# Shaping a nanobody against a ribosome recycling factor domain

The target is a bacterial ribosome recycling factor domain-containing protein: MESTIESLKRDLSTIHAGRVSPSMLDNVKVDYYGNPSPINQVANISTPEPQLLAISPWEKKMIKEIERSLQAANLGFSISNDGNIIRAVTPPFTEKRDVKIM

The starting binder is a nanobody (VHH) of 117 residues: QVQLQESGGGLVEAGGSLRLSCLGSGLFSRLFYLGWFRQAPGKEREFVASINVLLDSYNYADSVKGRFTISRDNAKNTVYLQMSSLKPEDTAVYYCAGMDSDNNAVWGQGTQVTVSS

Predicted starting complex, target first:
């Protein structure tokens, strides 16, 4: 059981090698005109910096609803909203130091 | 300044195919995010498909996966939506959209697609 868990952690650590990915938001749903919609269908998600996801709404009036949905998902991001885009910042992935180099 | 114009809509029988085109004028190459949305009569707008040009990644609504394909022809400043296995539920006005590096979206005027049963 625990060796399987450690293998999964290693795979996730390798895939996410200290850089955020838009796929981290795949399960976030946004209320789009009354319909739960994946966030990547109501906004463009980019990675301008290694620990930063930038979320740019297709429709700017959706920005508060998108922000609300991100906060509710509770994914460990620090969320800020400047009225134009939303910035989601994560701490560095510290378990990467424990990935065996050997 | 970029303008988008859709074309290729029309009447088609269920099970049929149709290709929509979206021609960009002006600085089309500044649009790094391209997409299609639709709005059926009496319903709200919904997402159909998108391309992130910078990441070479594609996204589709669950309702169109496996039936619709979004593509781009850079030489022609055109985005396409190839639709197959069309259903009456696909009847809508289809809108092309693009987003530039300043996070501003540009929308087309729409083209009507009607799928008869």
């Amino acid at each position: 059981m625990e060796s399987t868990i450690e293998s999964l952690k290693r795979d996730l650590s390798t895939i996410h090698a200290g850089r955020v990915s838009p796929s981290m938001l795949d399960n976030v749903k946004v209320d789009y005109y009354g319909n739960p919609s994946p966030i990547n269908q109501v906004a463009n998600i980019s990675t301008p910096e290694p620990q930063l996801l930038a979320i740019s709404p297709w429709e700017k009036k959706m920005i508060k609803e998108i922000e609300r949905s991100l906060q509710a998902a509770n994914l460990g991001f620090s969320i800020s909203n400047d009225g134009n885009i939303i910035r989601a910042v994560t701490p560095p992935f510290t378990e990467k130091r424990d990935v065996k180099i050997m | 300044q970029v303008q988008l114009q859709e074309s290729g809509g029309g009447l088609v029988e269920a099970g049929g195919s149709l290709r929509l085109s979206c021609l960009g004028s002006g600085l089309f190459s500044r649009l790094f995010y391209l997409g299609w949305f639709r709005q059926a009569p009496g319903k709200e707008r919904e997402f159909v498909a998108s391309i992130n040009v910078l990441l070479d990644s594609y996204n589709y609504a669950d309702s169109v996966k496996g039936r619709f394909t979004i593509s781009r022809d850079n030489a022609k400043n055109t985005v396409y939506l190839q639709m197959s296995s069309l259903k009456p539920e696909d009847t809508a006005v289809y809108y092309c959209a693009g987003m530039d590096s300043d996070n501003n979206a540009v929308w087309g005027q729409g083209t009507q697609v009607t799928v008869s049963s």

The site centres on target Trp58, a loop residue met by binder Tyr33, Phe37, Ala97, Met99 and Trp107. The target also offers Asn44 and Ser56 on strands, and Asn40 and Gln41 on a helix. Numbering runs sequentially along each chain and follows no antibody scheme.

All structures and binding outcomes here are computed predictions, and none comes from an experiment. Each trial alters the working design, meaning the best one so far, and is compared with it.

## The surface facing target Trp58 and Asn44

Trial 1 swaps Ala97 to Tyr in CDR3, where the alanine rests against target Trp58. How does this variant's predicted binding compare with the working design's?

Prediction: It binds more weakly, and the swap is discarded. No reliable pose emerges, so the new contacts are unknown, but a phenol ring may simply be too large for the space beside Trp58.

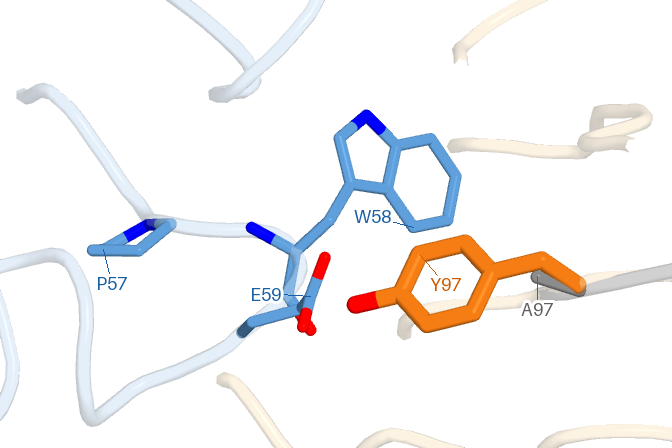
Ala97 to Tyr is laid onto the earlier pose, with the old side chain gray, the new one orange and target Pro57, Trp58 and Glu59 blue. These views use one predicted model apiece and draw its polar contacts as dashes; the description keeps to bonds found in a majority of the models.

Trial 2 swaps Ser50 to Ile in CDR2 and Ala105 to Tyr in CDR3. The serine has no stable target contact, and the alanine grazes target Trp58. Does predicted binding drop?

Prediction: Yes, it drops, and neither swap is kept. The pose is again uncertain. Added bulk could be responsible, though the two swaps cannot be judged separately.

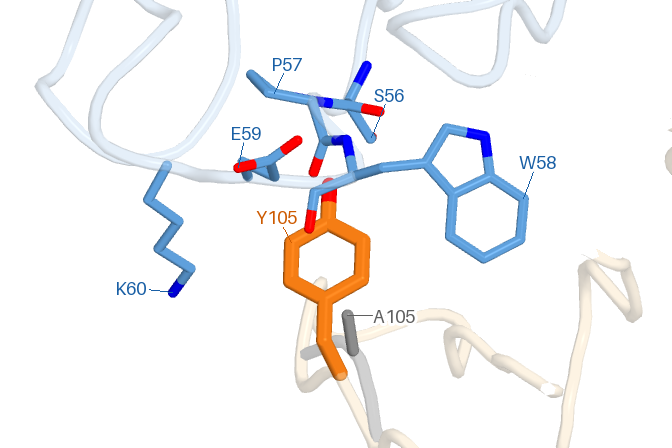
Ala105 to Tyr is laid onto the earlier pose beside target Ser56 through Lys60.

Trial 3 swaps binder Tyr33 to Val in CDR1. The tyrosine hydrogen-bonds to target Asn44 and lies against both Asn44 and Trp58. Is the variant expected to be a stronger binder or a weaker one?

Prediction: A stronger binder, and it becomes the working design. Valine touches both residues without the hydrogen bond, while the backbone of binder Arg45 gains a bond to target Tyr32. A smaller side chain may let the nanobody settle more comfortably.

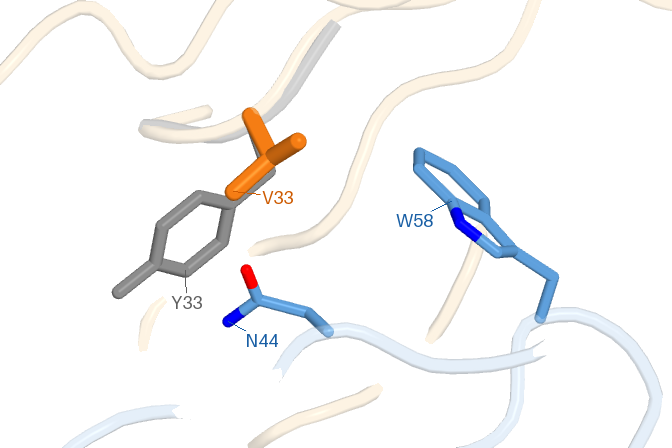
Tyr33 to Val appears with target Asn44 and Trp58, the old binder laid onto the new pose.

## CDR2 and CDR3 along the target's strands

Trial 4 swaps Asn52 to Asp in CDR2 and Asn103 to Gly in CDR3. Asn52 brushes target Asn44. Asn103 contacts target Ser56 and Ile85, hydrogen-bonding to Ser56 and, through its backbone, to target Lys60. Do these swaps make a better or a worse predicted binder?

Prediction: A better binder, so both carry forward. Asp52 still only brushes Asn44, and Gly103 retains just the backbone bond. The contacts do not explain the gain, and neither swap can claim it alone.

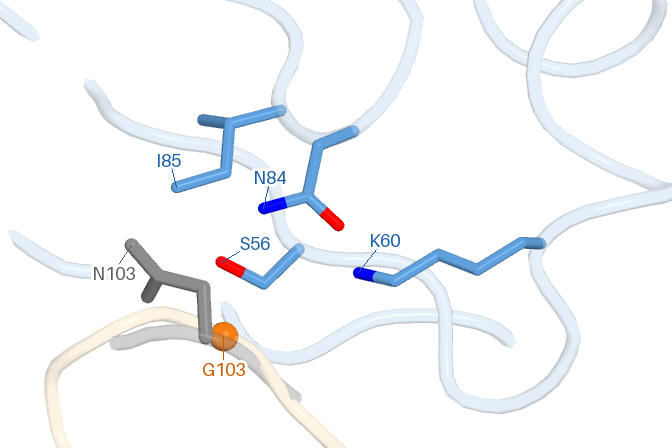
Asn103 to Gly is shown with target Ser56, Lys60, Asn84 and Ile85.

Trial 5 swaps Asn59 to Gln in CDR2 and Met99 to His in CDR3. Asn59 hydrogen-bonds to the side chain and backbone of target Asn40, while Met99 lies across target Asn44, Ser56 and Trp58. Does the pair improve modelled binding, or is it a liability?

Prediction: It is a serious liability and is rejected. Gln59 touches and bonds to Asn40 but loses the bond to its backbone, and His99 keeps methionine's neighbours. The longer amide may sit poorly, or the rigid, polar ring may fit less well than a flexible methionine.

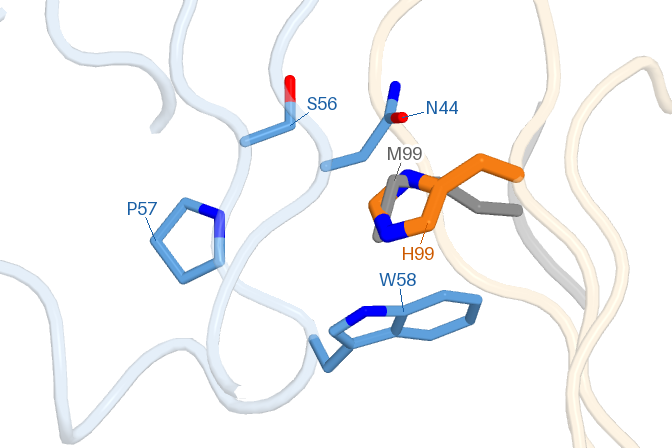
Met99 to His is shown with target Asn44, Ser56, Pro57 and Trp58.

Trial 6 swaps Gly103 to Tyr, where the glycine offers only a backbone hydrogen bond to target Lys60. How is this variant expected to bind relative to the working design?

Prediction: It binds about as well, and glycine stays. Tyrosine keeps the Lys60 bond and reaches target Ser56 and Ile85, but binder Tyr60 loses its backbone bond to target Gln41. The changes may cancel, or side-chain contact here may matter little.

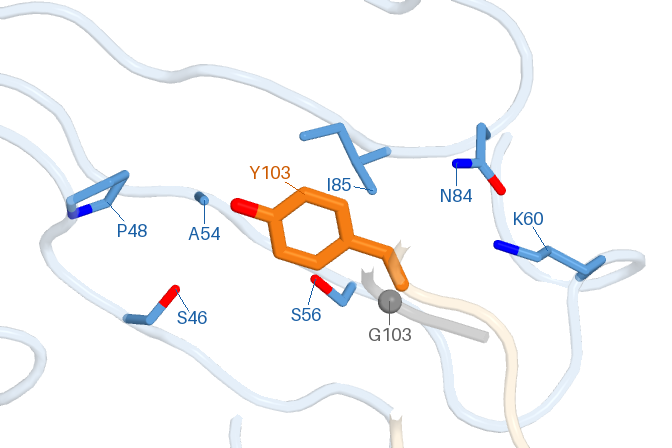
Gly103 to Tyr is shown among target residues including Ser56, Lys60, Asn84 and Ile85.

## Around target Trp58 and the Asn84 loop

Trial 7 swaps Val33 to Ala, where the valine sits against target Asn44 and Trp58. Does computed binding fall?

Prediction: No, it climbs, and Ala33 joins the working design. Alanine keeps both contacts. Binder Asp52 now hydrogen-bonds to Asn44 and binder Asn104 to target Asn84, although binder Tyr60 loses its bond to target Gln41. The progression from tyrosine through valine to alanine suggests that less bulk here lets neighbouring residues engage.

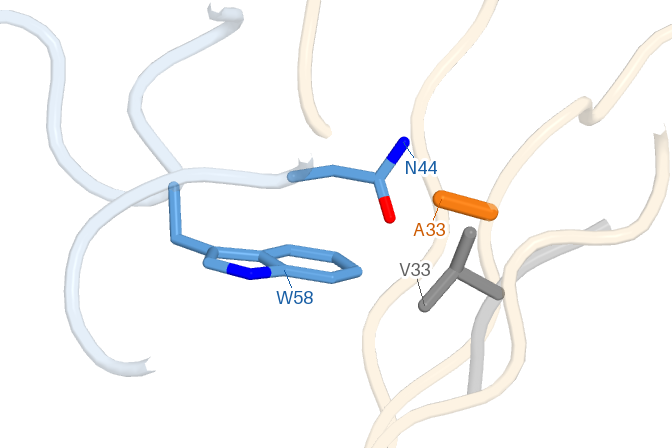
Val33 to Ala is shown with target Asn44 and Trp58.

Trial 8 swaps Asn104 to Gly in CDR3, replacing the residue that bonds to target Asn84. Which describes the modelled variant better, a stronger binder or a weaker one?

Prediction: Neither, as it binds about equally, and Asn104 remains. Glycine makes no lasting contact, and the backbone bond from binder Asp102 to Asn84 also disappears. These bonds seem to add little, perhaps because water can replace them.

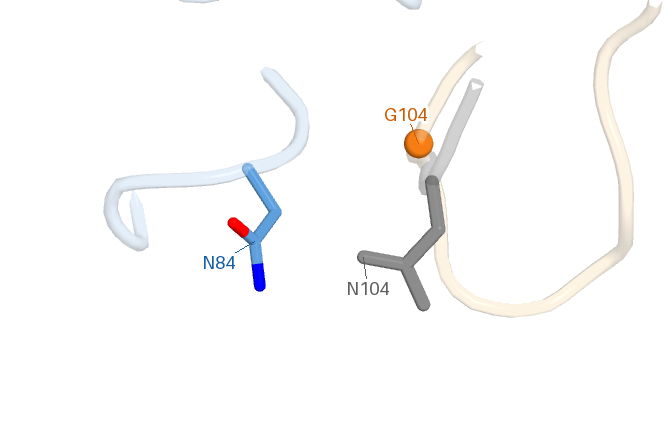
Asn104 to Gly is shown with target Asn84.

Trial 9 swaps Ser50 to Ala, at a serine that now lightly touches target Trp58. Is the result expected to be a better or a worse binder?

Prediction: A worse binder, so serine stays. Alanine touches Trp58 just as lightly, while binder Asn104 loses its bond to target Asn84. That bond looked dispensable in trial 8, so the contacts offer little explanation. The hydroxyl may help support the binder's own structure.

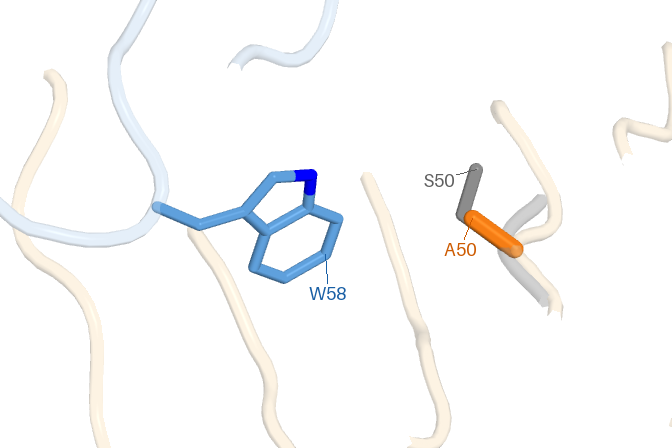
Ser50 to Ala is shown with target Trp58.

## From the CDR2 edge to the centre

Trial 10 swaps Leu34 to Ser in CDR1 and Ser57 to Ile in CDR2. Leu34 skims target Trp58, and Ser57 has no consistent partner on the target. Do the swaps help predicted binding or hinder it?

Prediction: They help, and both are kept. Ser34 still skims Trp58, while Ile57 meets target Pro22. Binder Asn59 and Trp107 settle against target Asn40 and Glu59 respectively, and binder Gly103 regains a lapsed bond to target Lys60. Bonds to target Tyr32 and the Asn40 backbone are lost. The nonpolar contact with proline plausibly contributes, but neither swap is tested alone.

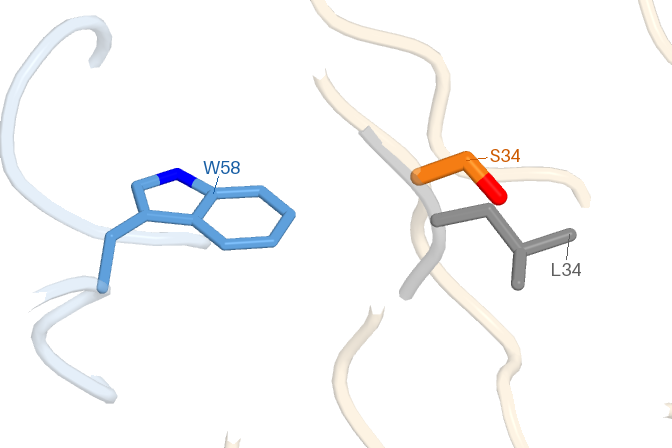
Leu34 to Ser is shown with target Trp58.

Trial 11 swaps Met99 to Lys, where the methionine spans target Asn44, Ser56 and Trp58. How does modelled binding compare with that of the working design?

Prediction: It is weaker, and methionine is retained. Lysine hydrogen-bonds to Ser56 and the backbone of target Pro57 and still touches Trp58, but it leaves Asn44. Binder Gly103 and Trp107 also lose their holds on target Lys60 and Glu59. The new bonds probably fail to repay the cost of partly burying a charge.

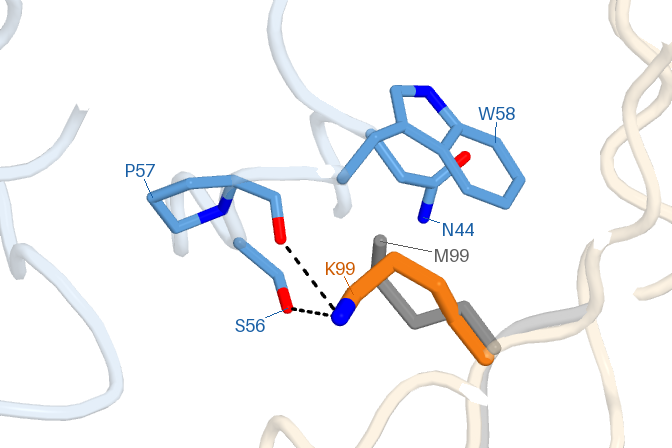
Met99 to Lys is shown with target Asn44, Ser56, Pro57 and Trp58.

Trial 12 swaps Ile57 to Val and Ala97 to Leu. The isoleucine leans on target Pro22 and the alanine on target Trp58. Does predicted binding drop?

Prediction: Yes, it drops, and both swaps are set aside. Val57 no longer holds Pro22. Leu97 contacts Trp58, but binder Trp107 stops lying against it, and binder Leu55 picks up target Ser46. Lost reach at position 57, crowding at 97, or both could account for the result.

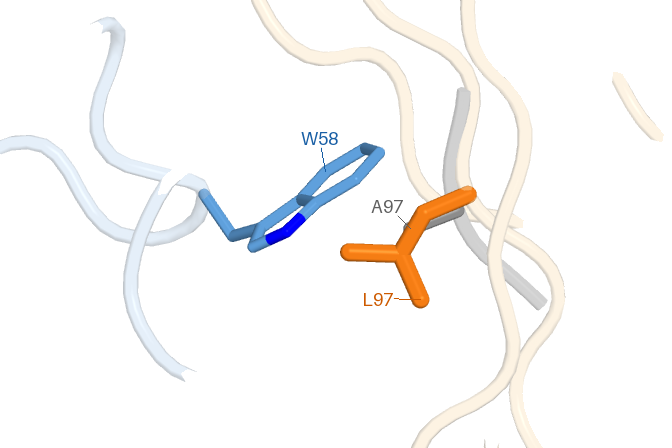
Ala97 to Leu is shown with target Trp58.

## Opposite target Asn40 and its neighbours

Trial 13 swaps Asp52 to Tyr and Asn59 to Thr. Asp52 hydrogen-bonds to target Asn44, and Asn59 rests on target Asn40. Is the computed result a stronger binder or a weaker one?

Prediction: A weaker one, leaving the working design unchanged. Tyr52 lies against target Asn44 and Ser46 without the hydrogen bond, and Thr59 scarcely reaches target Asn40 and Gln41. Either swap may remove a well-matched polar partner for the target's amides.

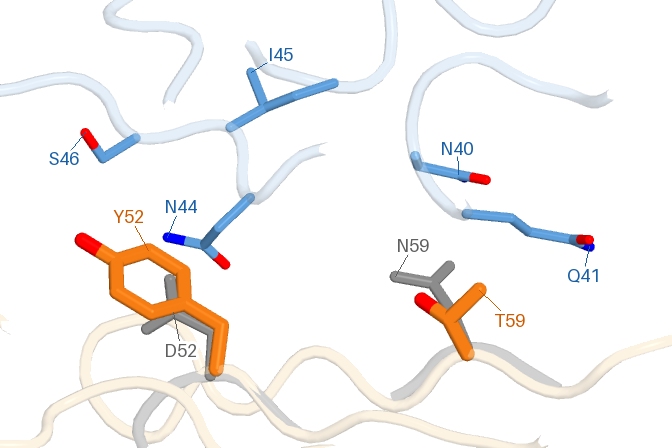
Asp52 to Tyr and Asn59 to Thr are shown with target Asn40, Gln41, Asn44, Ile45 and Ser46.

Trial 14 swaps Gly35 to Ser in CDR1 and Ser50 to Pro. Both old residues graze target Trp58, and Ser50 also grazes target Asn40. Does this make a better or a worse predicted binder?

Prediction: A far worse binder, and neither swap survives. Ser35 presses on Trp58, while Pro50 has no regular contact. Binder Arg45 regains its bond to target Tyr32, but binder Asp52 loses its bond to target Asn44 and binder Trp107 leaves target Glu59. Proline may distort the backbone, or the added side chain at 35 may crowd Trp58.

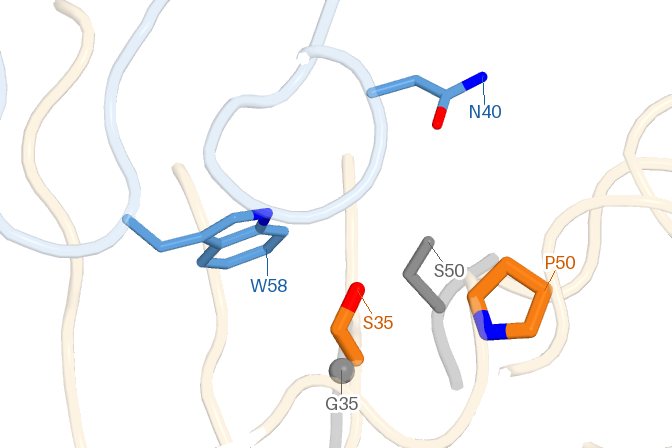
Gly35 to Ser and Ser50 to Pro are shown with target Asn40 and Trp58.

## CDR3 beside target Asn84 and Ile85

Trial 15 swaps Ser101 to Leu, where the serine makes glancing contact with target Ile85. Does it improve expected binding, or is it a liability?

Prediction: Neither, since it is roughly neutral, and serine stays. Leucine's contact is just as faint, so its extra nonpolar surface apparently goes unused.

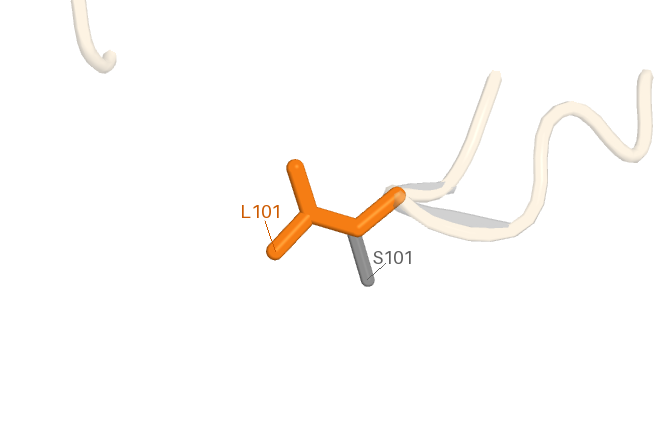
Ser101 to Leu is shown with the old binder laid onto the new pose and no target residue near enough to draw.

Trial 16 swaps Asp102 to Leu, where the aspartate's backbone hydrogen-bonds to target Asn84. How does the variant's predicted binding compare with the working design's?

Prediction: It binds much the same, and Asp102 is kept. Leucine makes the same backbone bond, which may explain why the change of side chain matters so little.

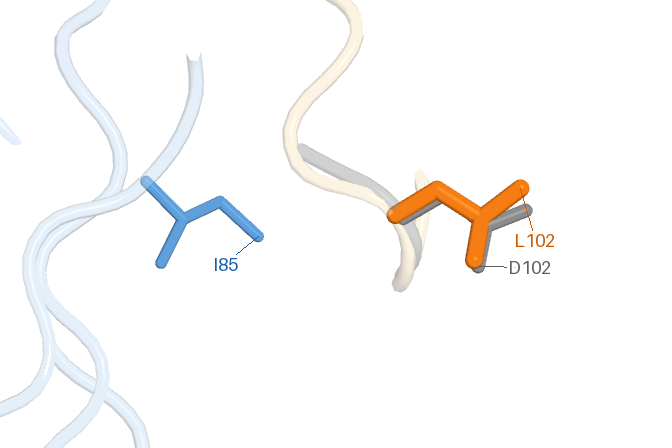
Asp102 to Leu appears with target Ile85, the old binder laid onto the new pose.

## The whole interface

The best design overall comes from trial 10: QVQLQESGGGLVEAGGSLRLSCLGSGLFSRLFASGWFRQAPGKEREFVASIDVLLDIYNYADSVKGRFTISRDNAKNTVYLQMSSLKPEDTAVYYCAGMDSDGNAVWGQGTQVTVSS

It carries Tyr33 to Ala, Leu34 to Ser, Asn52 to Asp, Ser57 to Ile and Asn103 to Gly. It is predicted to bind far better than the starting nanobody, and its interface is modelled with confidence.

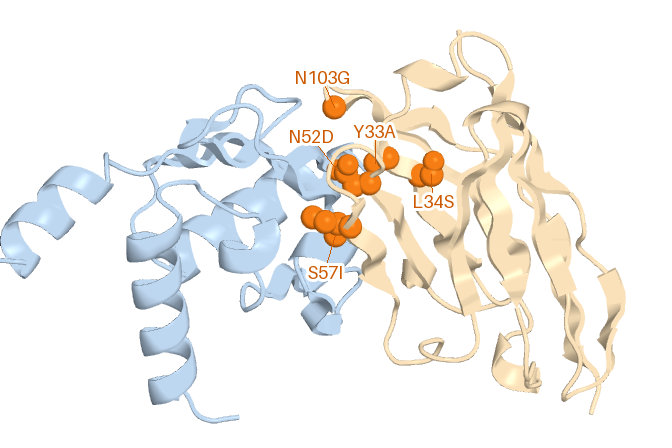
The final complex shows the target in pale blue and the binder in pale orange, with side chains that differ from the start as orange spheres.

The predictions favor a close, mostly nonpolar cradle for target Trp58, built from aromatic binder Phe37 and Trp107, flexible Met99, and small alanines at 33 and 97. Beside it, they favor serine at binder position 50. Paired swaps give less certain support for Asp52 bonding to target Asn44, Asn59 against target Asn40, and Ile57 reaching target Pro22. In the binder's framework, Glu44 and Arg45 meet target Tyr33 and Phe47 meets target Gln41, though no framework position is varied.

The predictions disfavor bulk at binder positions 33 and 97, lysine at 99 and loss of the hydroxyl at 50. Their largest penalties fall on Gln59 with His99 and on Ser35 with Pro50. Single swaps at 101 through 104 change little, so the predictions appear to reward a good fit around target Trp58 and Asn44 more than added contacts along that stretch of CDR3.